# A nanobody against a DUF1090 domain-containing protein

The target is a DUF1090 domain-containing protein from Jeongeupia sp. HS-3.

Target sequence: MKSRVALMSLSGFLIVGMANAAGEVCTAKISDIENQIRQAREQHNDNRVQGLETALQQTRANCSEAGEQAKLEQRRADANAEVAEAQRDVSKAQRTLDQAKSEGRSAKKIADRQQKLDKAQRKLSERKAELKALGSM

Starting nanobody, numbered sequentially along the chain: EVQLVESGGGLVQPGGSLRLSCAASGYTLSFATNGWYRQAPGKGREFVAAINFVGKTNYADSVKGRFTISRDNSKNTVYLQMNSLRAEDTAVYYCAAILVFPGYRAYWGQGTQVTVSS

The two are predicted to dock like this:
């Protein structure tokens, strides 16, 4: 079993919802580092405090709402392309099923084609849910 | 490796309540948006609720006022409190996460069955 880590190039535009997700990401990162600094100070861990203060400065300098928004937009664009690909797979599976029926192929052939169509339809549904998640979250 | 494990599903009467849990591992909740989705037999998977990086929540219209999403960072667990359950809430409920790192990837649990029946 493999986790899929996609390295994505910027190639499209995804419709971005009205949520301010990108600004909220940087806010969350900064807040988390600030909490860790407080905990490290309570533990009197001066070396960790110094490392975390450096990370805080770098995060404030390098994390931007525009940068995170661009990453989210790229992921949404890729998810939209995945939906389009799954839709094409459904259309192909439907055509091969219809052809098998019109040619009077065996019951086994028709059942095999129906199973491929059902699988393609489940994949399409999954891709649409993933695209919707990216728009709602 | 990122894993999401749902629990708490079951059979419940109309008007009843259930609390679903999603135990997360391989990431911390403060770097993800977590959500719940559901899929009834023969239907597409539909959005139910989400909680984002700063704790802001969002709900499908069909569950507003009845369902509450929450999280407990100390247990790395996301919850869905479902009240005033109806027959149309019957579905497999899936936990989902969108991780900022790497690149807003979506991860899904295997689901837990909720059945609302007299």
């Amino acid at each position: 079993m493999k986790s899929r880590v996609a390295l994505m190039s910027l190639s499209g535009f995804l419709i971005v919802g009205m949520a301010n997700a990108a600004g909220e990401v940087c806010t969350a990162k900064i807040s988390d580092i600030e909490n860790q600094i407080r905990q490290a100070r309570e533990q009197h861990n001066d070396n960790r405090v110094q490392g975390l203060e450096t990370a805080l400065q770098q995060t404030r300098a390098n994390c931007s709402e525009a940068g995170e928004q661009a990453k989210l937009e790229q992921r949404r664009a890729d998810a939209n392309a995945e939906v389009a690909e799954a839709q094409r797979d459904v259309s192909k599976a439907q055509r091969t099923l219809d052809q098998a029926k019109s040619e009077g192929r065996s019951a086994k052939k028709i059942a095999d084609r129906q199973q491929k169509l059902d699988k393609a339809q489940r994949k399409l549904s999954e891709r649409k849910a993933e695209l919707k998640a990216l728009g709602s979250m | 490796e990122v894993q999401l494990v749902e629990s708490g599903g079951g059979l419940v009467q109309p008007g009843g309540s259930l609390r679903l849990s999603c135990a997360a591992s391989g990431y911390t909740l403060s770097f993800a948006t977590n959500g719940w989705y559901r899929q009834a037999p023969g239907k597409g998977r539909e959005f139910v609720a989400a909680i984002n990086f700063v704790g802001k929540t969002n709900y499908a219209d069909s569950v507003k006022g009845r369902f509450t999403i929450s999280r407990d960072n100390s247990k790395n667990t996301v919850y869905l409190q479902m009240n005033s359950l109806r027959a149309e809430d019957t579905a497999v409920y899936y936990c989902a996460a969108i991780l900022v790192f790497p690149g807003y990837r979506a991860y899904w649990g295997q689901g837990t069955q909720v059945t609302v029946s007299s």

All structures and binding effects described here are computational predictions and would need to be confirmed by experiment.

## Step 1: N58E

When N58E is introduced, the predicted complex with the target is tighter. In the binder's CDR2, Asn58 only grazes target Ser136, whereas Glu58 hydrogen-bonds to it and forms a salt bridge with target Lys132. The pose shifts, bringing framework Tyr37 against target Ala129. Pairing a carboxylate with the lysine plausibly explains the gain, and this variant becomes the current lead.

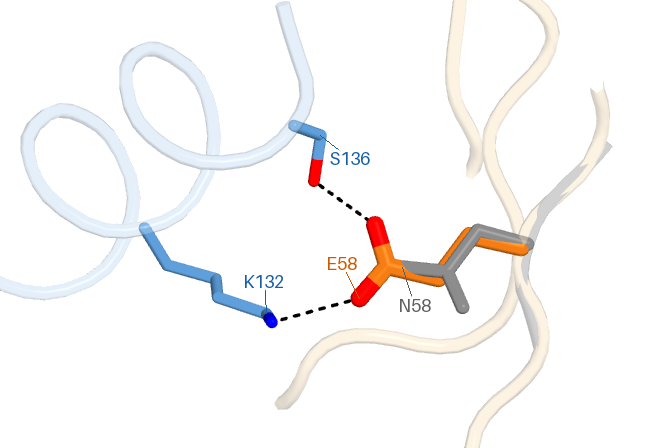
N58E with target Lys132 and Ser136, the old binder overlaid on the new pose (old side chain gray, new orange, target residues blue). These views use one predicted model apiece and draw its polar contacts as dashes; the text goes by what most predictions agree on, which may be fewer bonds.

## Step 2: K56R

For K56R, predicted binding to the target is steady. Neither lysine nor arginine at this CDR2 position makes a lasting contact, so exchanging one positive side chain for another has little to act on. The lead keeps Lys56.

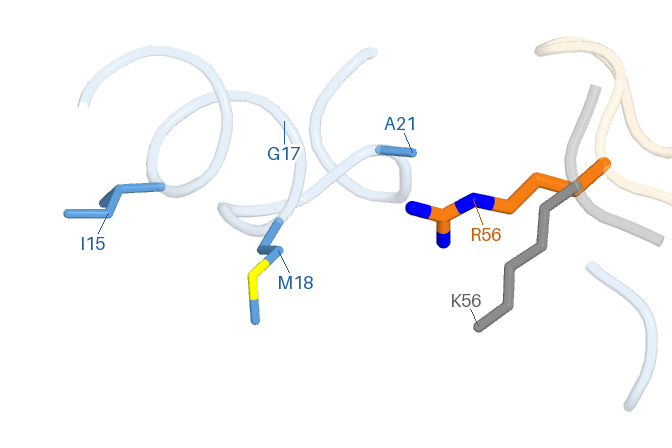
K56R with target Ile15, Gly17, Met18 and Ala21.

## Step 3: I98Y

The modelled interaction made by the I98Y variant loses a great deal of strength against the current lead. Ile98 in CDR3 rests on a nonpolar patch formed by target Ala133, Leu134 and Met137. With tyrosine, no reliable pose emerges. The ring is probably too bulky for the space, and the mutation is dropped.

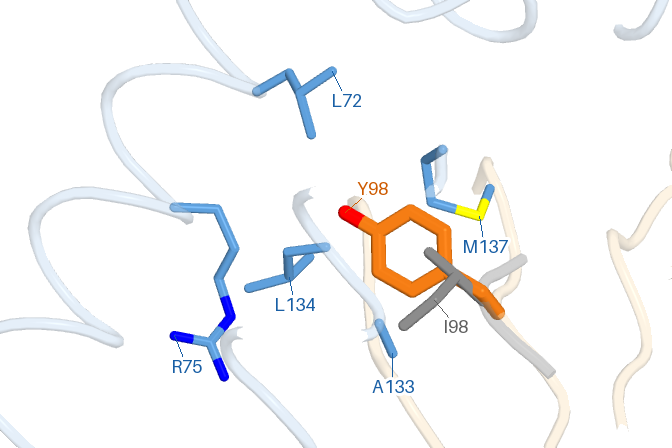
I98Y with target Leu72, Arg75, Ala133, Leu134 and Met137.

## Step 4: Y104G

When Y104G is introduced, the predicted complex is far weaker. Tyr104 in CDR3 hydrogen-bonds to target Glu68 and lies against Lys71, Leu72, Arg75 and Met137. Glycine offers neither a broad ring nor a polar tip, and the binder cannot be placed with confidence. This suggests that the tyrosine is an anchor, and it stays.

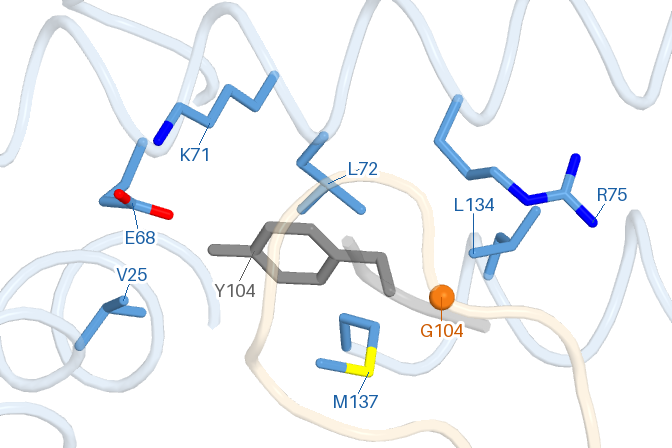
Y104G overlaid on the earlier pose, with target residues including Glu68, Lys71, Leu72, Arg75 and Met137.

## Step 5: F53L

For F53L, computed binding is essentially unchanged. Phe53 in CDR2 touches target Glu24 and Val25, while the smaller leucine retains only Glu24. The ring's contact with Val25 appears dispensable, but removing it brings no advantage, and the lead stands.

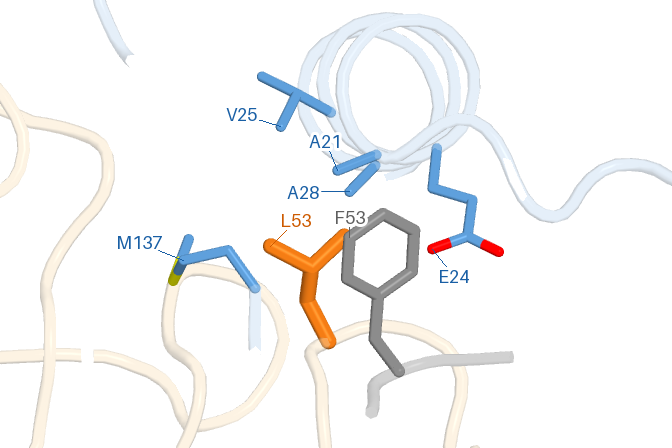
F53L with target Ala21, Glu24, Val25, Ala28 and Met137.

## Step 6: N52K

The N52K variant is predicted to keep the strength of the current lead. Asn52 in CDR2 brushes target Ser136 and Met137. The longer lysine hydrogen-bonds to the Ser136 backbone, and binder Trp108 gains contact with target Glu126. However, binder Glu58 loses its bonds to Lys132 and Ser136, and Tyr37 loses its hydrogen bond to the target's Ala133 backbone. Gains and losses seem to cancel, and Asn52 stays.

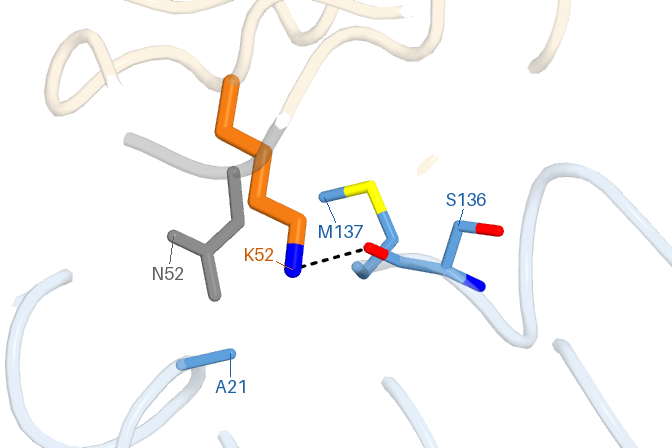
N52K with target Ala21, Ser136 and Met137.

## Step 7: T28P and E58N

When T28P and E58N are introduced, the modelled complex is weaker. CDR1 position 28 makes no stable contact as either threonine or proline. Restoring Asn58 removes the links to target Lys132 and Ser136, and framework Tyr37 and Arg45 also lose contacts along that helix. Step 1 points to the missing glutamate as a likely cause, though proline may contribute. Neither mutation is kept.

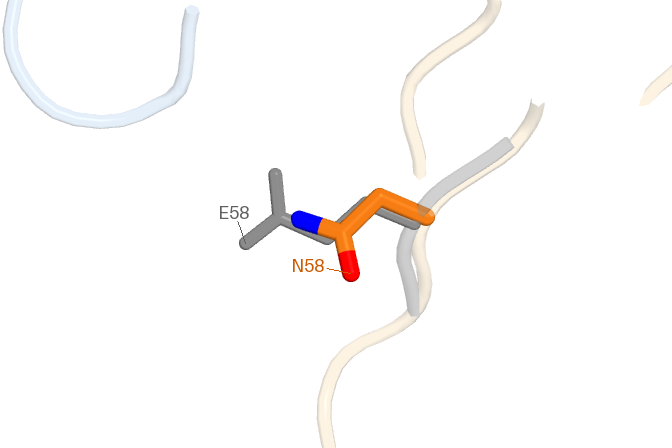
E58N with the old binder overlaid on the new pose and no target residue near enough to draw.

## Step 8: F53R

For F53R, predicted binding holds level. Arginine trades the binder ring's packing on target Glu24 and Val25 for glancing contacts between Ala21 and Ala28, and neighboring Val54 loses contact with Glu24. Despite the opposite charges, no salt bridge to Glu24 appears. The position seems permissive, and Phe53 remains.

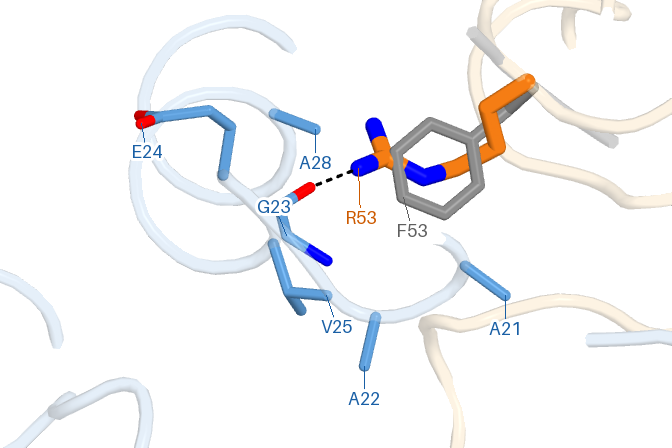
F53R with target Ala21, Ala22, Gly23, Glu24, Val25 and Ala28.

## Step 9: F53I

The computed interaction of the F53I variant is about as strong as that of the current lead. Isoleucine settles against target Ala21 instead of Glu24 and Val25. Aromatic, aliphatic and charged side chains all fare alike here, suggesting that this contact contributes little. The lead is unchanged.

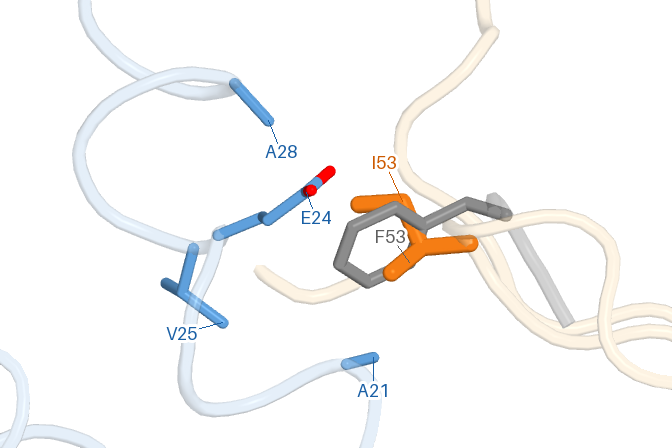
F53I with target Ala21, Glu24, Val25 and Ala28.

## Step 10: F31L and Y104E

When F31L and Y104E are introduced, the predicted complex is weaker. In CDR1, Leu31 keeps phenylalanine's contact with target Asp32 but not Ala28. Binder Glu104 merely skims target Arg75, giving up tyrosine's packing and its hydrogen bond to Glu68.

The pose shifts and several framework contacts disappear. Binder Arg105 gains a salt bridge to target Glu82 and contact with Glu130, but also approaches the like-charged Arg127. Given step 4, losing the tyrosine probably matters, although this pair does not isolate it. Both mutations are discarded.

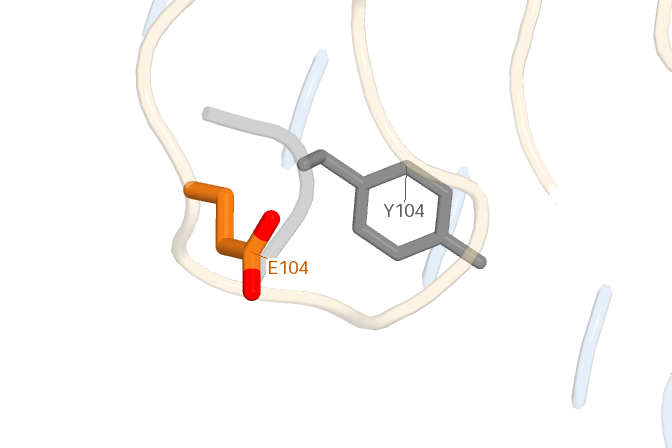
Y104E with the old binder overlaid on the new pose and no target residue within drawing range.

## Step 11: K56W and I98L

For K56W with I98L, predicted binding is lower. Binder Trp56 finds a new contact with target Asn20. Leu98 still meets target Leu134 and Met137, but both it and binder Tyr37 lose their packing on Ala133. Leucine branches farther from the backbone than isoleucine and may fit less well, though the tryptophan could share responsibility. The pair is not retained.

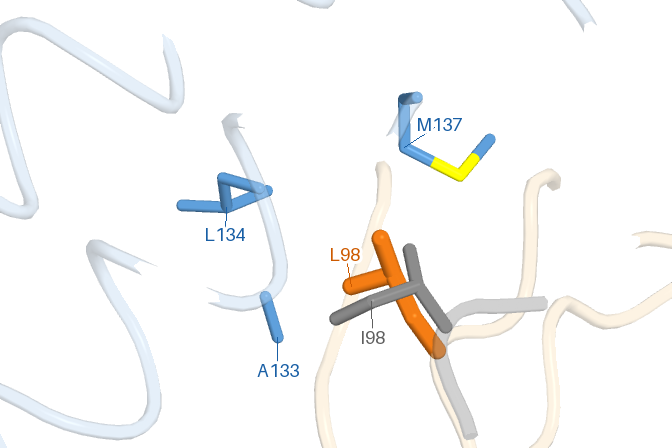
I98L with target Ala133, Leu134 and Met137.

## Step 12: F31G and A106V

The variant carrying F31G and A106V gains predicted strength over the current lead. Gly31 gives up most of the ring's contact with target Ala28 and Asp32. In CDR3, Val106 keeps alanine's contact with target Glu130 and extends to the nonpolar Leu134.

As the pose shifts, binder Phe101 reaches target Ile33 and Ala55, and Phe47 meets Ser136, while Tyr37 and Arg45 lose some contacts. Better hydrophobic packing by CDR3 may explain the gain, but neither mutation can be credited alone. Both enter the new lead.

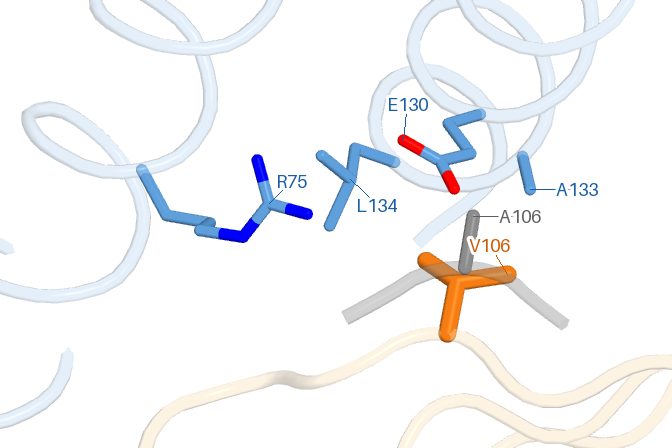
A106V with target Arg75, Glu130, Ala133 and Leu134.

## Step 13: V100S

When V100S is introduced, the computed complex is weaker. Val100 in CDR3 contacts target Val25 and Lys29, whereas serine keeps only Lys29. Binder Phe101 also loses Lys29, although Trp108 gains target Glu130. A small polar side chain seems a poor substitute for valine-to-valine packing, so Val100 stays.

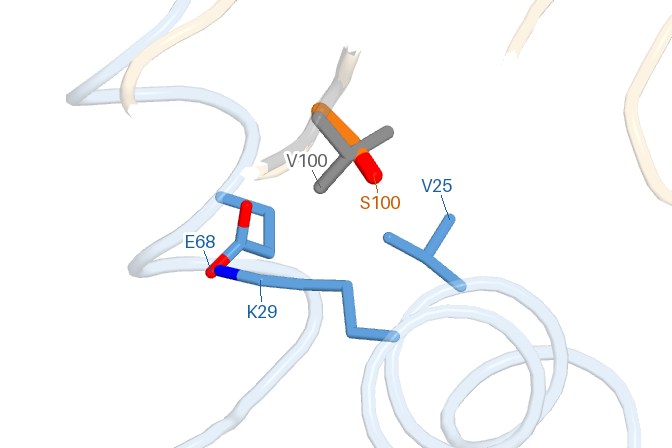
V100S with target Val25, Lys29 and Glu68.

## Step 14: F101H and Y104M

For F101H with Y104M, predicted binding is much lower. Binder Phe101 lies against target Lys29, Ile33 and Ala55, while the more polar histidine only grazes Lys29. Met104 preserves packing on target Leu72, Arg75 and Met137 but loses Lys71 and the hydrogen bonds to Glu68, and the pose shifts. Either change could account for much of the loss, and the lead keeps its original rings.

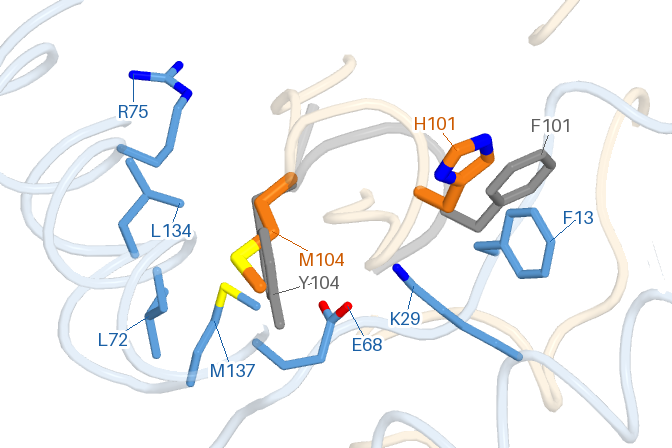
Y104M and F101H with target residues including Lys29, Glu68, Leu72, Arg75 and Met137.

## Step 15: G31A and E58R

The modelled interaction with G31A and E58R keeps the strength of the current lead. Binder Ala31 packs against target Asp32 and Arg58 hydrogen-bonds to the Ser136 backbone, while Phe53 loses contact with target Glu24. In this lead's pose, Glu58 only brushes Ser136 and has no salt bridge, which may explain why reversing its charge is tolerated. Neither mutation is adopted.

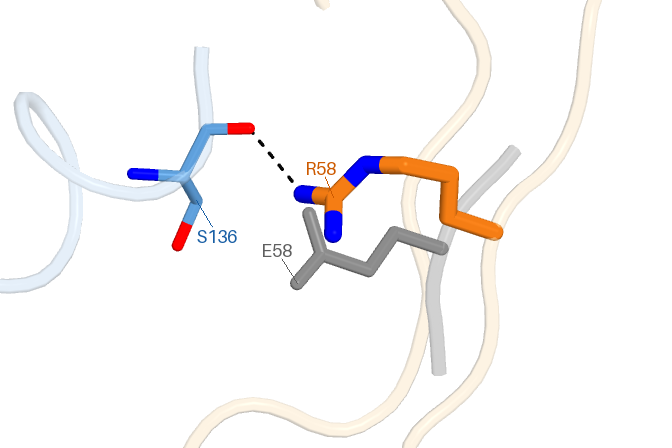
E58R with target Ser136.

## Step 16: V54Y

When V54Y is introduced, the predicted complex is about as tight as before. Valine and tyrosine at this CDR2 position both rest on target Glu24. The larger side chain finds no further partner, and Val54 stays.

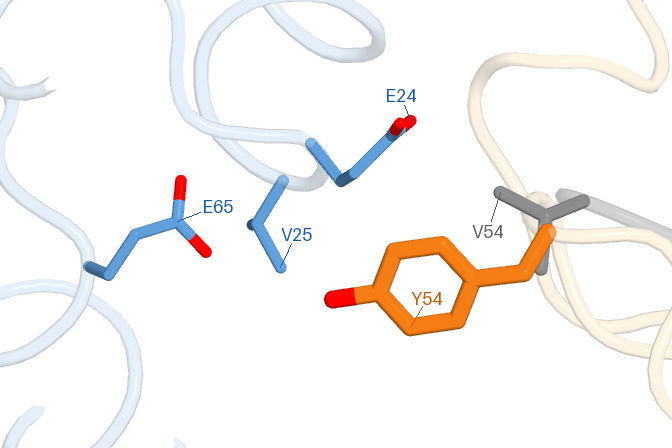
V54Y with target Glu24, Val25 and Glu65.

## Step 17: I98V

For I98V, predicted binding is much higher. Binder Val98, shorter by a methylene group, retains target Ala133 and Met137 and releases Leu134. Elsewhere, binder Thr28 now packs on target Asp32 and hydrogen-bonds to Asn35, while Thr33 gains contact with Ser136 and Phe47 loses it. The local contacts alone do not explain so large a gain. A compact, beta-branched residue may let the binder seat better, consistent with the poor results for tyrosine and the leucine-containing pair. The variant becomes the lead.

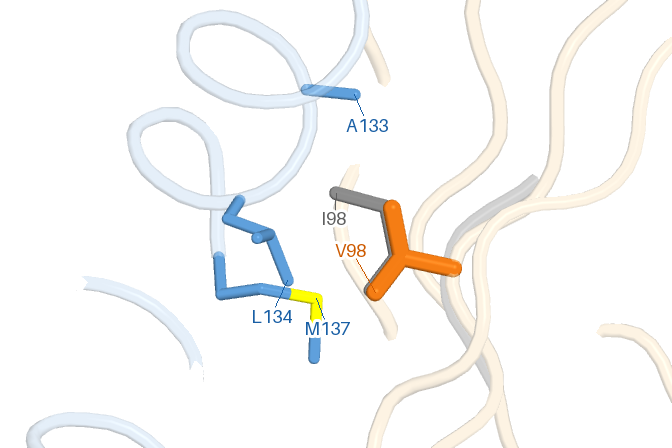
I98V with target Ala133, Leu134 and Met137.

## The resulting design

The best design overall carries F31G, N58E, I98V and A106V. Its interface is modelled with confidence, and its predicted binding is far stronger than that of the starting nanobody.

Final sequence: EVQLVESGGGLVQPGGSLRLSCAASGYTLSGATNGWYRQAPGKGREFVAAINFVGKTEYADSVKGRFTISRDNSKNTVYLQMNSLRAEDTAVYYCAAVLVFPGYRVYWGQGTQVTVSS

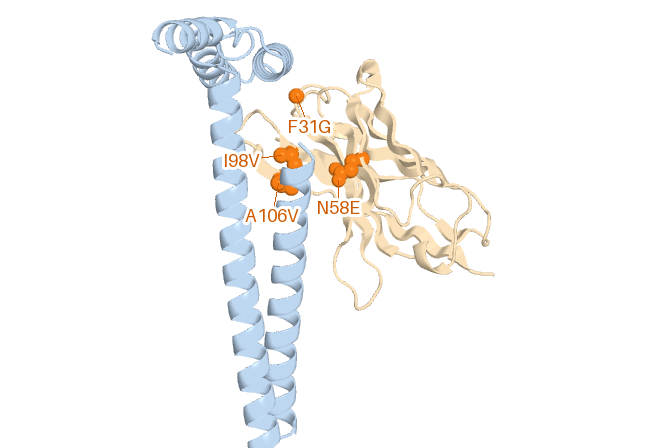
The whole final complex, with the target pale blue, the binder pale orange and side chains that differ from the start as orange spheres.

## What this target wants from a binder

The predictions favor a CDR3 that fits closely against the target's helices. Binder Tyr104 supplies a ring for target Lys71, Leu72, Arg75 and Met137, along with hydrogen bonding to Glu68. Phe101 covers target Lys29, Ile33, Leu52 and Ala55. Compact nonpolar residues suit the spaces nearby: Val98 on target Ala133 and Met137, Val100 on Val25 and Lys29, and Val106 on Glu130 and Leu134.

Around this core, binder Glu58 again bonds with target Lys132 and Ser136 in the final model, though its value seems to depend on the pose. Binder Thr28 hydrogen-bonds to target Asp32 and Asn35, and framework Tyr37, Arg45, Phe47 and Trp108 line the target helix from Ser125 to Ala133. Binder position 31 can be small, and the single substitutions tried at 52, 53, 54 and 56 make little difference.

The predictions argue against bulk at binder position 98, a small polar residue at 100 and removal of Tyr104. Replacing Phe101 also looks risky, although it is tested only alongside another mutation.